# A minibinder on a DsbD domain: recognition along a β-strand

The target is a protein-disulfide reductase DsbD domain-containing protein from Gemmatimonas sp., possibly a single domain of it.

Target sequence: MTRTARWWALPRAVLMIAVSGVASAQPAVTARSAHVEAAVVERGVGRVAVGRTVRDRRVLVLTVADGWHIYGTHSGNSGIPTRLQWTMALPARVTEVQWPMPNTAVRGRDTTFEYEGEVAVPFTIETVGAPKASSHAVDITLGVCRDVCLPERLRVVFRTR

Starting design: MPTVRLRRADGDPDRVVIELEVDGRTVREAESPPPDMMSQWTEEDGSTVYEFRRDGRTVLVLRLP

The predicted pose of the binder on its target:
């Protein structure tokens, strides 16, 4: 006599069906390397419609390992600037990417603009008309540094509805 | 920050006109096959690049200083 109730649980089918139309847990997709984690999260009530234009506020969160740092979009006279490449399902597009003020660091002759720990980067997704559920991505190119610098590329996939 | 607009090209159902608008004025305009995805990034010189793709293939690249 086989124990069919265990296999009858159908965990795979439930997982596939349970996410339909909910859209609550899917906005946060995480990418990581050894020293940096990236995620796109929703921020409170961030979606506003004005006429046919819809604005949806999100946050790119970069979490840097203790003792390591990354650089701003302008790194100073040294370092690897952090670059973002947004890939969006039309007609959605990214606007208002708001980097926080970096720390200024001086090491010998080098002056750099750096982030440590958790970095929150708010941004706006703007679209026209009634948007369809769509997937988007941000590619993040950066240098994560301590005694040595490691170039990294991370890709975060996130959805709009 | 430019607004990206697509409109049908006259006389060709397989083409659209892609317009980049700044402050209500079109600053770049080009015909292309209808895209489904757009990538955007800023180059080291401060220029912004807009790459339009359809079914995974690049159909147009526009650049703003």
């Amino acid at each position: 006599m086989t124990r069919t109730a265990r296999w009858w649980a159908l965990p795979r089918a439930v997982l596939m069906i349970a996410v339909s139309g909910v859209a609550s847990a899917q906005p946060a997709v995480t990418a990581r390397s050894a020293h940096v984690e990236a995620a796109v999260v929703e921020r409170g009530v961030g979606r506003v419609a004005v006429g046919r234009t819809v604005r949806d506020r999100r946050v790119l969160v970069l979490t840097v390992a203790d003792g390591w740092h990354i650089y701003g979009t302008h790194s100073g006279n040294s370092g690897i600037p952090t670059r973002l490449q947004w890939t969006m399902a039309l007609p959605a597009r990214v606007t208002e990417v708001q980097w926080p003020m970096p720390n200024t660091a001086v090491r010998g002759r080098d002056t750099t603009f750096e982030y440590e720990g958790e970095v929150a980067v708010p941004f706006t997704i703007e679209t026209v008309g009634a948007p369809k559920a769509s997937s988007h991505a941000v590619d993040i190119t950066l240098g994560v540094c301590r005694d040595v610098c490691l170039p990294e590329r991370l890709r975060v996939v996130f959805r709009t509805r | 920050m430019p607004t990206v607009r697509l409109r049908r090209a006259d006389g060709d159902p397989d083409r659209v006109v892609i317009e980049l608008e700044v402050d209500g004025r079109t600053v770049r305009e080009a015909e292309s096959p209808p895209p489904d995805m757009m990538s955007q990034w800023t180059e080291e010189d401060g220029s912004t690049v807009y790459e339009f793709r359809r079914d995974g293939r690049t159909v147009l690249v526009l650049r703003l200083p």

The 65-residue binder lays its fourth strand alongside the target, with Asp36, Met38 and Gln40 pairing through backbone hydrogen bonds to the target's Leu90, Met88 and Trp86, respectively. The binder's Met37, Ser39 and Trp41 add side-chain contacts, while its Pro35 rests on the target's Leu90. All structures and outcomes here are predictions, with no measured affinities behind them.

Each mutant is built on the current lead, initially the starting design. Mutated residues belong to the binder, and the partners they touch belong to the target.

## Gln40→Lys

Gln40 pairs with Trp86 and also lies against it. The Lys mutant is predicted to bind far less tightly than the current lead. It has no reliable pose; a positive charge may be poorly accommodated beside this largely nonpolar patch.

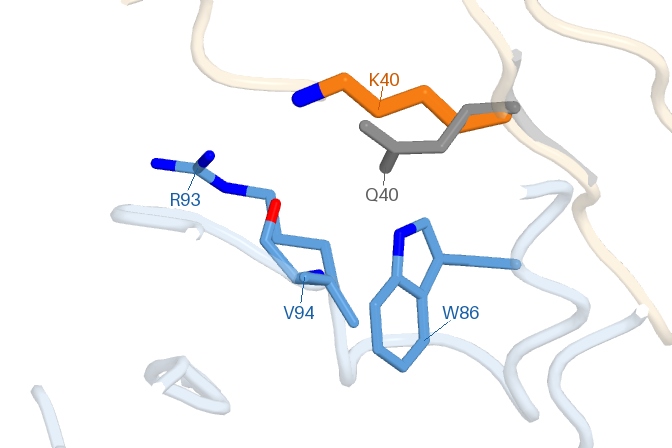
Gln40→Lys overlaid on the earlier pose, with the old side chain gray, the new one orange, and target Trp86, Arg93 and Val94 blue. The close-ups each come from a single predicted structure, whose polar contacts are dashed; the text counts only contacts that most of the models share.

## Met1→Tyr

Met1 rests against Thr95. With Tyr here, the computed outcome is essentially no change, and Met stays. The ring also reaches Val97, but extra contact at a presumably mobile terminus seems worth little.

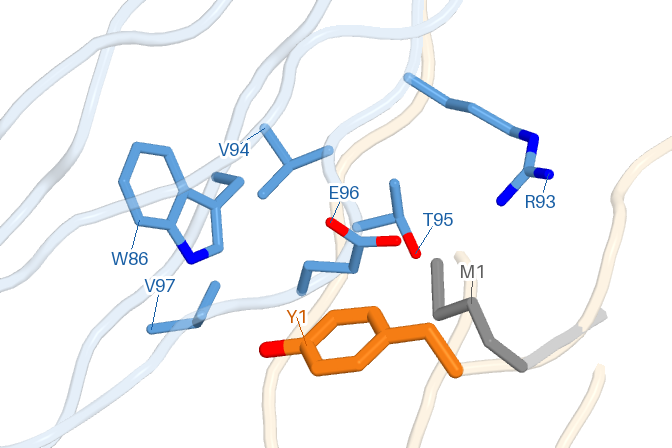
Met1→Tyr with target Trp86 and Arg93 through Val97.

## Trp41→Phe

Trp41 lies against Gln85. Relative to the current lead, the Phe mutant probably binds far worse. Its placement is uncertain, suggesting that a smaller ring cannot replace the broad face of the indole.

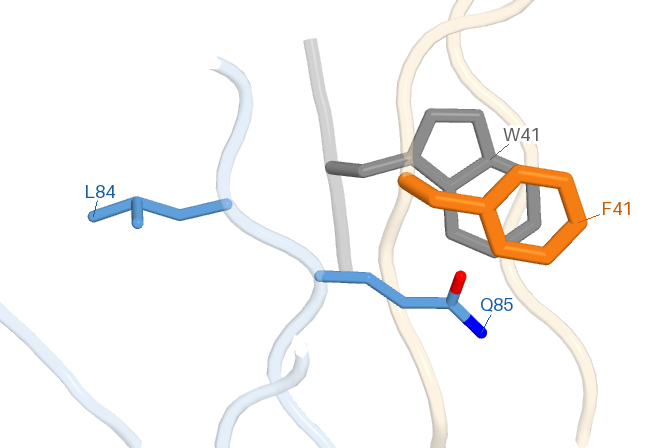
Trp41→Phe beside target Leu84 and Gln85.

## Val4→Tyr

Val4, on the first strand, only grazes Arg93. As a result of the mutation, predicted affinity decreases. No dependable pose emerges, and the large, rigid ring may fit this space poorly.

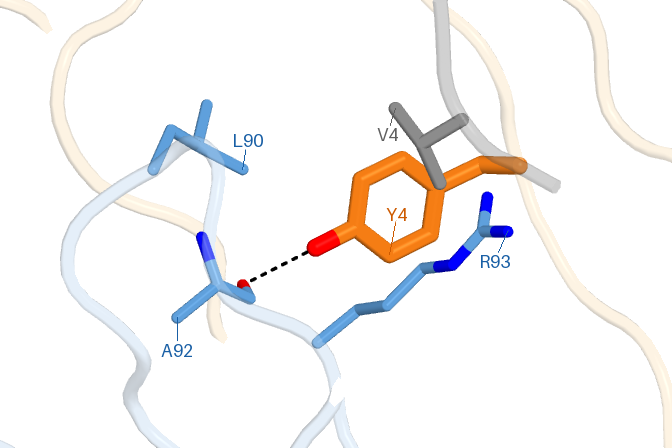
Val4→Tyr near target Leu90, Ala92 and Arg93.

## Met38→Thr and Trp41→His

Met38 pairs with Met88 and leans on Leu90, while Trp41 meets Gln85. The double mutant is modelled to perform worse than the current lead. Its pose is unresolved. Both replacements shed nonpolar surface, but their effects cannot be separated.

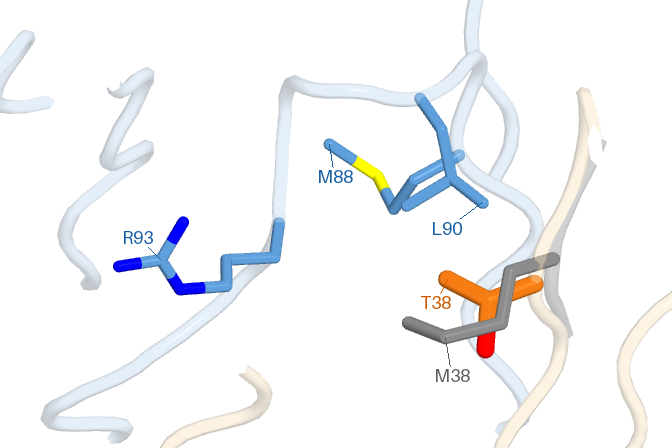
Met38→Thr with target Met88, Leu90 and Arg93.

## Trp41→His and Phe52→Leu

Trp41 covers Gln85, and Phe52, on the fifth strand, brushes Leu90. When both mutations are introduced, predicted binding declines sharply. No convincing pose remains. Losing the indole is a plausible cause, although shrinking Phe52 could also matter.

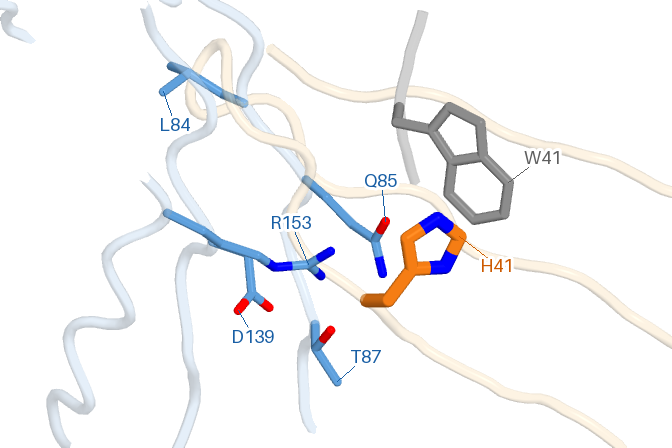
Trp41→His overlaid on the earlier pose, with target Leu84, Gln85, Thr87, Asp139 and Arg153.

## Val4→Leu

Val4 sits at the limit of contact with Arg93. The Leu mutant is predicted to bind more tightly and becomes the current lead. Leu4 settles against Arg93, probably because it adds reach without the bulk of Tyr. Although charged at its tip, arginine has a hydrocarbon stem that suits aliphatic partners.

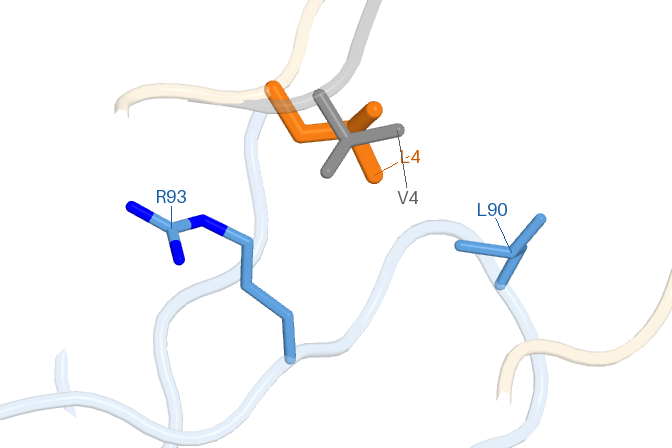
Val4→Leu beside target Leu90 and Arg93.

## Thr3→Asn

Thr3 makes marginal contact with Arg93. The computed outcome for Asn is a decline. Asn3 does hydrogen-bond to Arg93, but such a bond competes with water and may not repay the loss of strand-favoring threonine.

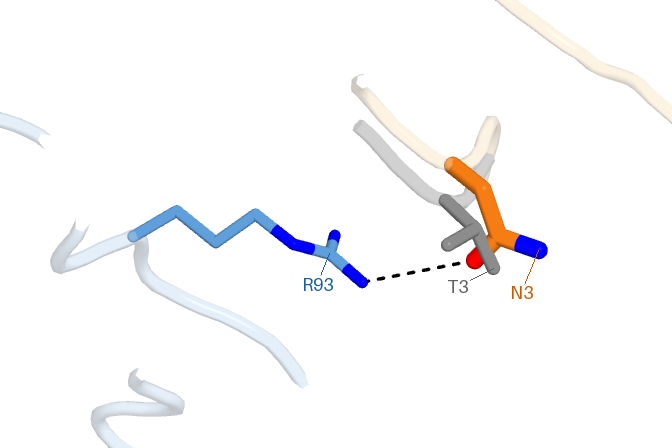
Thr3→Asn with target Arg93.

## Gln40→Val

Gln40 holds the backbone pairing and side-chain contact with Trp86. Relative to the current lead, the Val mutant probably binds far worse. It cannot be placed reliably. Nonpolar character alone seems insufficient, perhaps because valine is too short to cover Trp86.

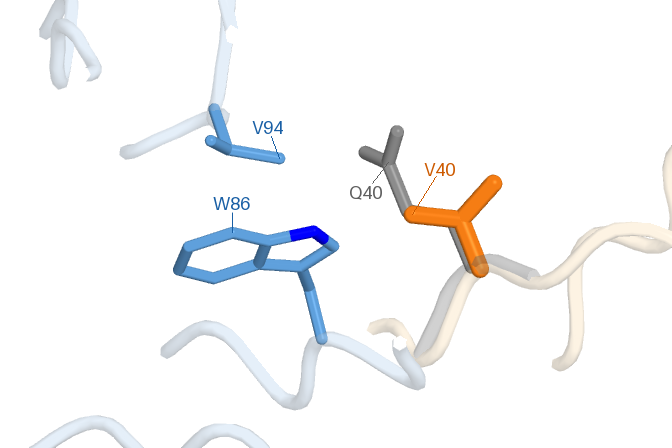
Gln40→Val facing target Trp86 and Val94.

## Thr3→Tyr

Thr3 just skims Arg93. With Tyr in its place, predicted affinity decreases. The ring makes only glancing contacts with Arg93, Glu126 and Val128. As with Asn, giving up a β-branched residue may cost more than the new contacts return.

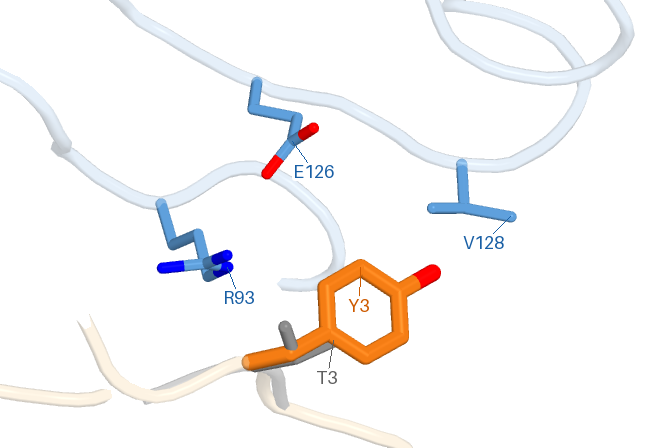
Thr3→Tyr near target Arg93, Glu126 and Val128.

## Glu44→Asp and Arg53→Lys

Glu44, in a loop, lightly touches Arg83, as Arg53 on the fifth strand does Thr87. This mutant is expected to perform worse than the current lead. Asp44 forms a salt bridge with Arg83, while Lys53 keeps no stable contact. The contacts do not clearly explain the decline.

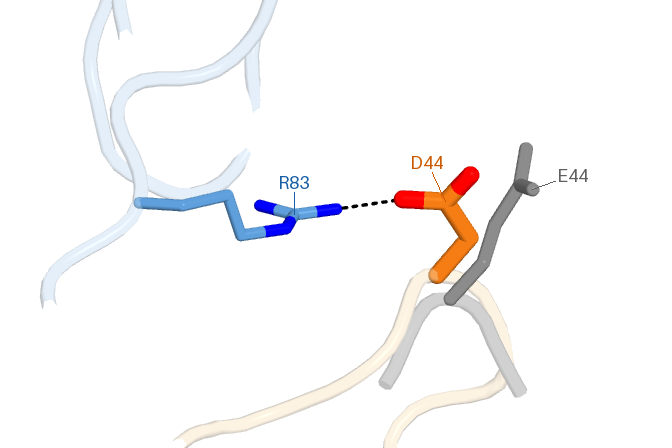
Glu44→Asp with target Arg83.

## Trp41→Phe in the Leu4 background

Trp41 still lies against Gln85. When Phe is introduced into this lead, predicted binding declines steeply. The pose is again uncertain, so Leu4 apparently cannot compensate for the missing indole.

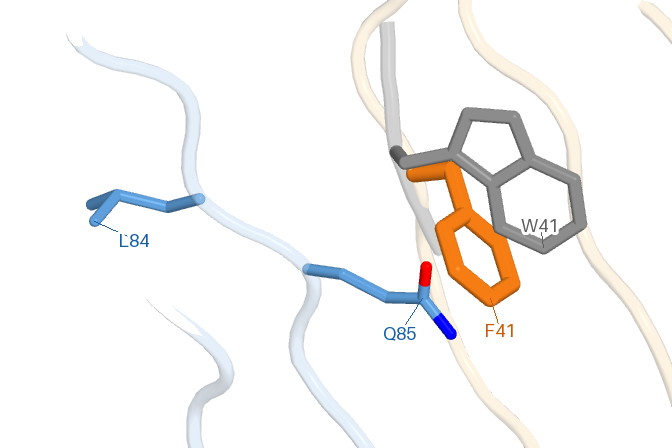
Trp41→Phe overlaid on the earlier pose, with target Leu84 and Gln85.

## Met37→Ile and Ser39→Ala

Met37 spans Thr87, Met88 and Ala89, and Ser39 hydrogen-bonds to Thr87. The double mutant is predicted to bind less tightly. Ile37 retains only Ala89, and Ala39, lacking a hydroxyl, merely brushes Gln85, Trp86 and Thr87. Either loss could be responsible.

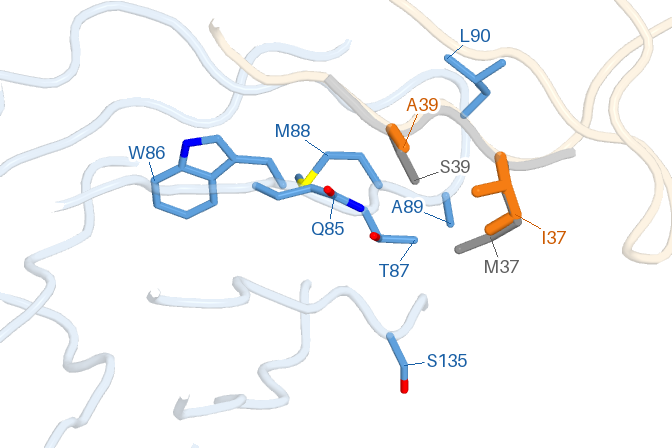
Met37→Ile and Ser39→Ala with target Gln85 through Leu90 and Ser135.

## Met37→Thr

Met37 stretches from Thr87 to Ala89. The computed outcome for Thr is a decline. Thr37 contacts only Met88, which suggests that methionine's long, flexible chain covers this stretch better than a short, branched one.

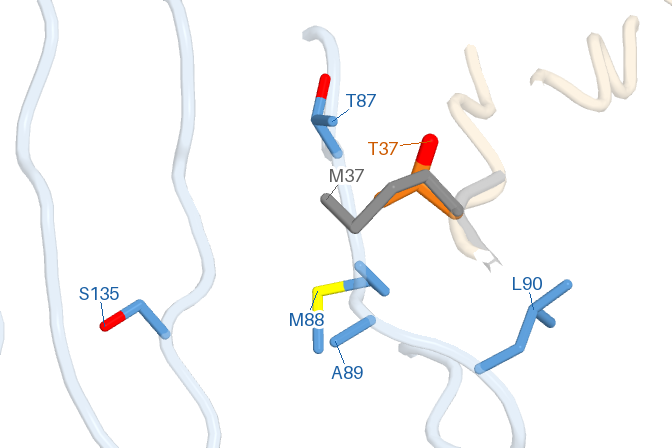
Met37→Thr with target Thr87 through Leu90 and Ser135.

## Met37→Phe and Ser39→Arg

Met37 and Ser39 project from the same face of the strand, both meeting Thr87. Relative to the current lead, this mutant probably binds far worse. No trustworthy pose results. The larger side chains may crowd the strand pairing, though neither can be singled out.

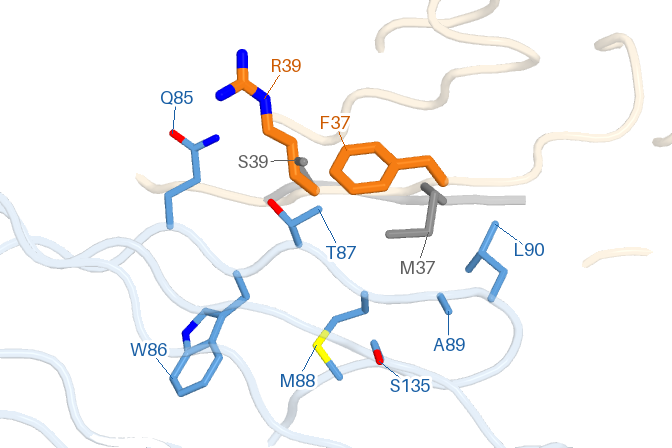
Met37→Phe and Ser39→Arg overlaid on the earlier pose, with target Gln85 through Leu90 and Ser135.

## Arg28→Lys and Gln40→Phe

Arg28, on the third strand, has no lasting target contact, while Gln40 pairs with and lies against Trp86. As a result of these mutations, predicted affinity increases, and both enter the current lead.

Phe40 preserves the backbone bond and touches Val94 as well as Trp86, while Lys28 remains out of contact. Elsewhere, Ser39 fits more closely against Thr87 and Leu4 loses its packing with Arg93. Phe40 is the likelier contributor, offering a broad, uncharged face that Lys and Val lack, but it is not tested alone.

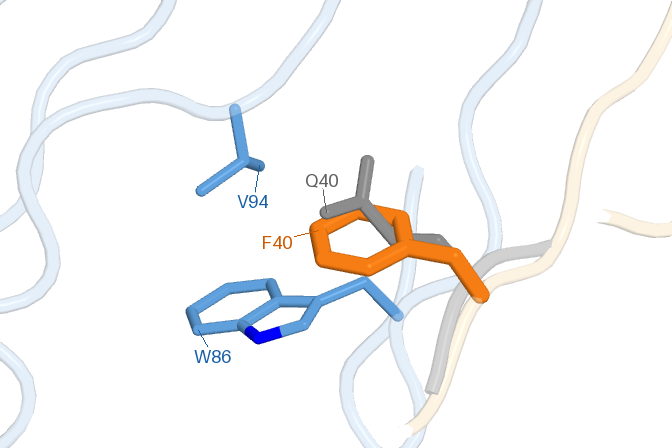
Gln40→Phe facing target Trp86 and Val94.

## Met38→Tyr

Met38 pairs with Met88 and leans on Leu90. The Tyr mutant is modelled to perform far better and becomes the current lead.

Tyr38 keeps the pairing, nestles against Met88, Leu90 and Arg93, and hydrogen-bonds to the backbone of Val94. The ring probably fills a nonpolar recess while its hydroxyl finds a polar partner. The binder's N-terminal segment also engages more: Met1 meets Glu96, Leu4 gains a backbone hydrogen bond to Arg93, and Leu6 reaches Leu90. Met37 and Ser39 give up packing against Ala89 and Thr87, respectively.

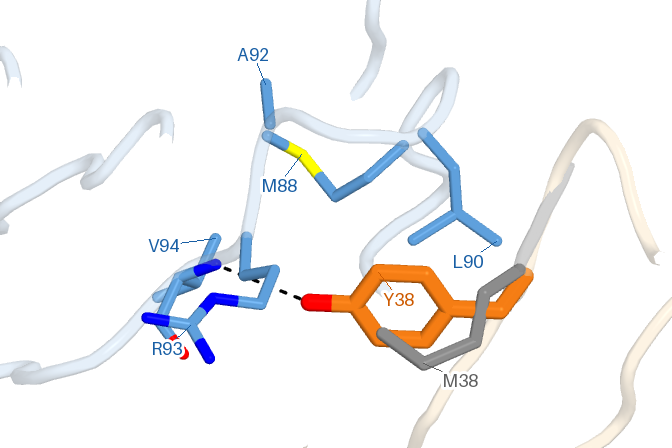
Met38→Tyr among target Met88, Leu90, Ala92, Arg93 and Val94.

## Tyr38→Asp

Tyr38 links Met88, Leu90, Arg93 and Val94. When Asp is introduced, predicted binding declines sharply. The mutant has no credible pose. Despite the nearby Arg93, a short carboxylate probably suits these nonpolar surroundings badly and cannot replace the ring.

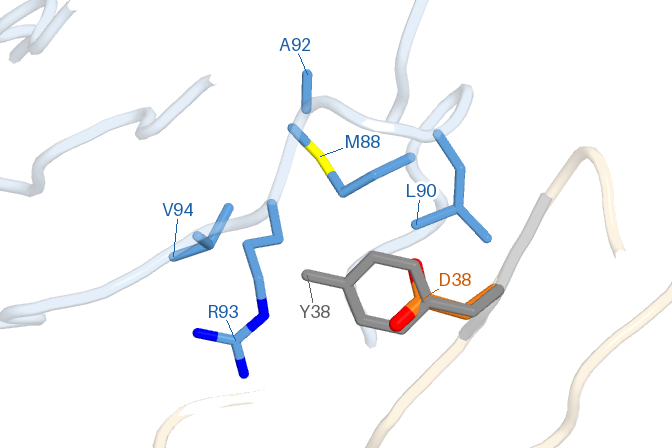
Tyr38→Asp among target Met88, Leu90, Ala92, Arg93 and Val94.

## The resulting design

The best design carries Val4→Leu, Arg28→Lys, Met38→Tyr and Gln40→Phe. It is predicted to bind far better than the starting design, with a confidently modelled interface.

Final sequence: MPTLRLRRADGDPDRVVIELEVDGRTVKEAESPPPDMYSFWTEEDGSTVYEFRRDGRTVLVLRLP

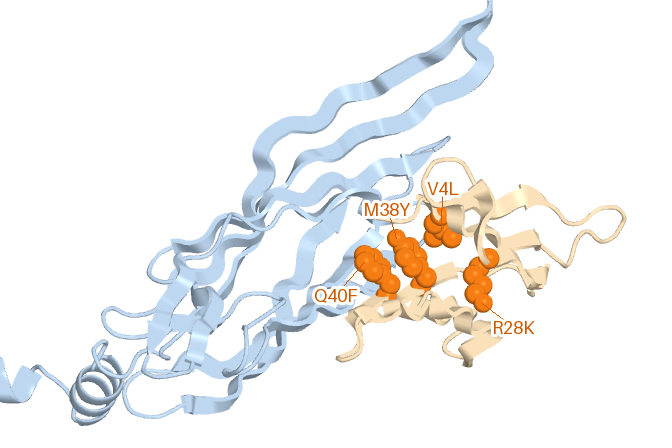
The final complex, with the target pale blue, the binder pale orange and the mutated side chains as orange spheres.

## What this target wants from a binder

The predictions favor a strand whose positions 36, 38 and 40 pair with the target's Leu90, Met88 and Trp86. On one face, they favor aromatic side chains: Tyr38, combining packing with a hydrogen bond to the target's Val94, and probably Phe40, covering its Trp86 and Val94. On the other face, they favor Trp41 against the target's Gln85, a long, flexible Met37 and, less certainly, a small, hydrogen-bonding Ser39. On the first strand, they prefer Thr3 and a medium aliphatic Leu4 beside the target's Arg93.

They disfavor Asp at binder position 38, Lys or Val at 40, smaller rings at 41, Thr at 37, bulk at 37 and 39 together, and Tyr at 3 or 4. An added hydrogen bond or salt bridge at the rim does not in itself assure better predicted binding.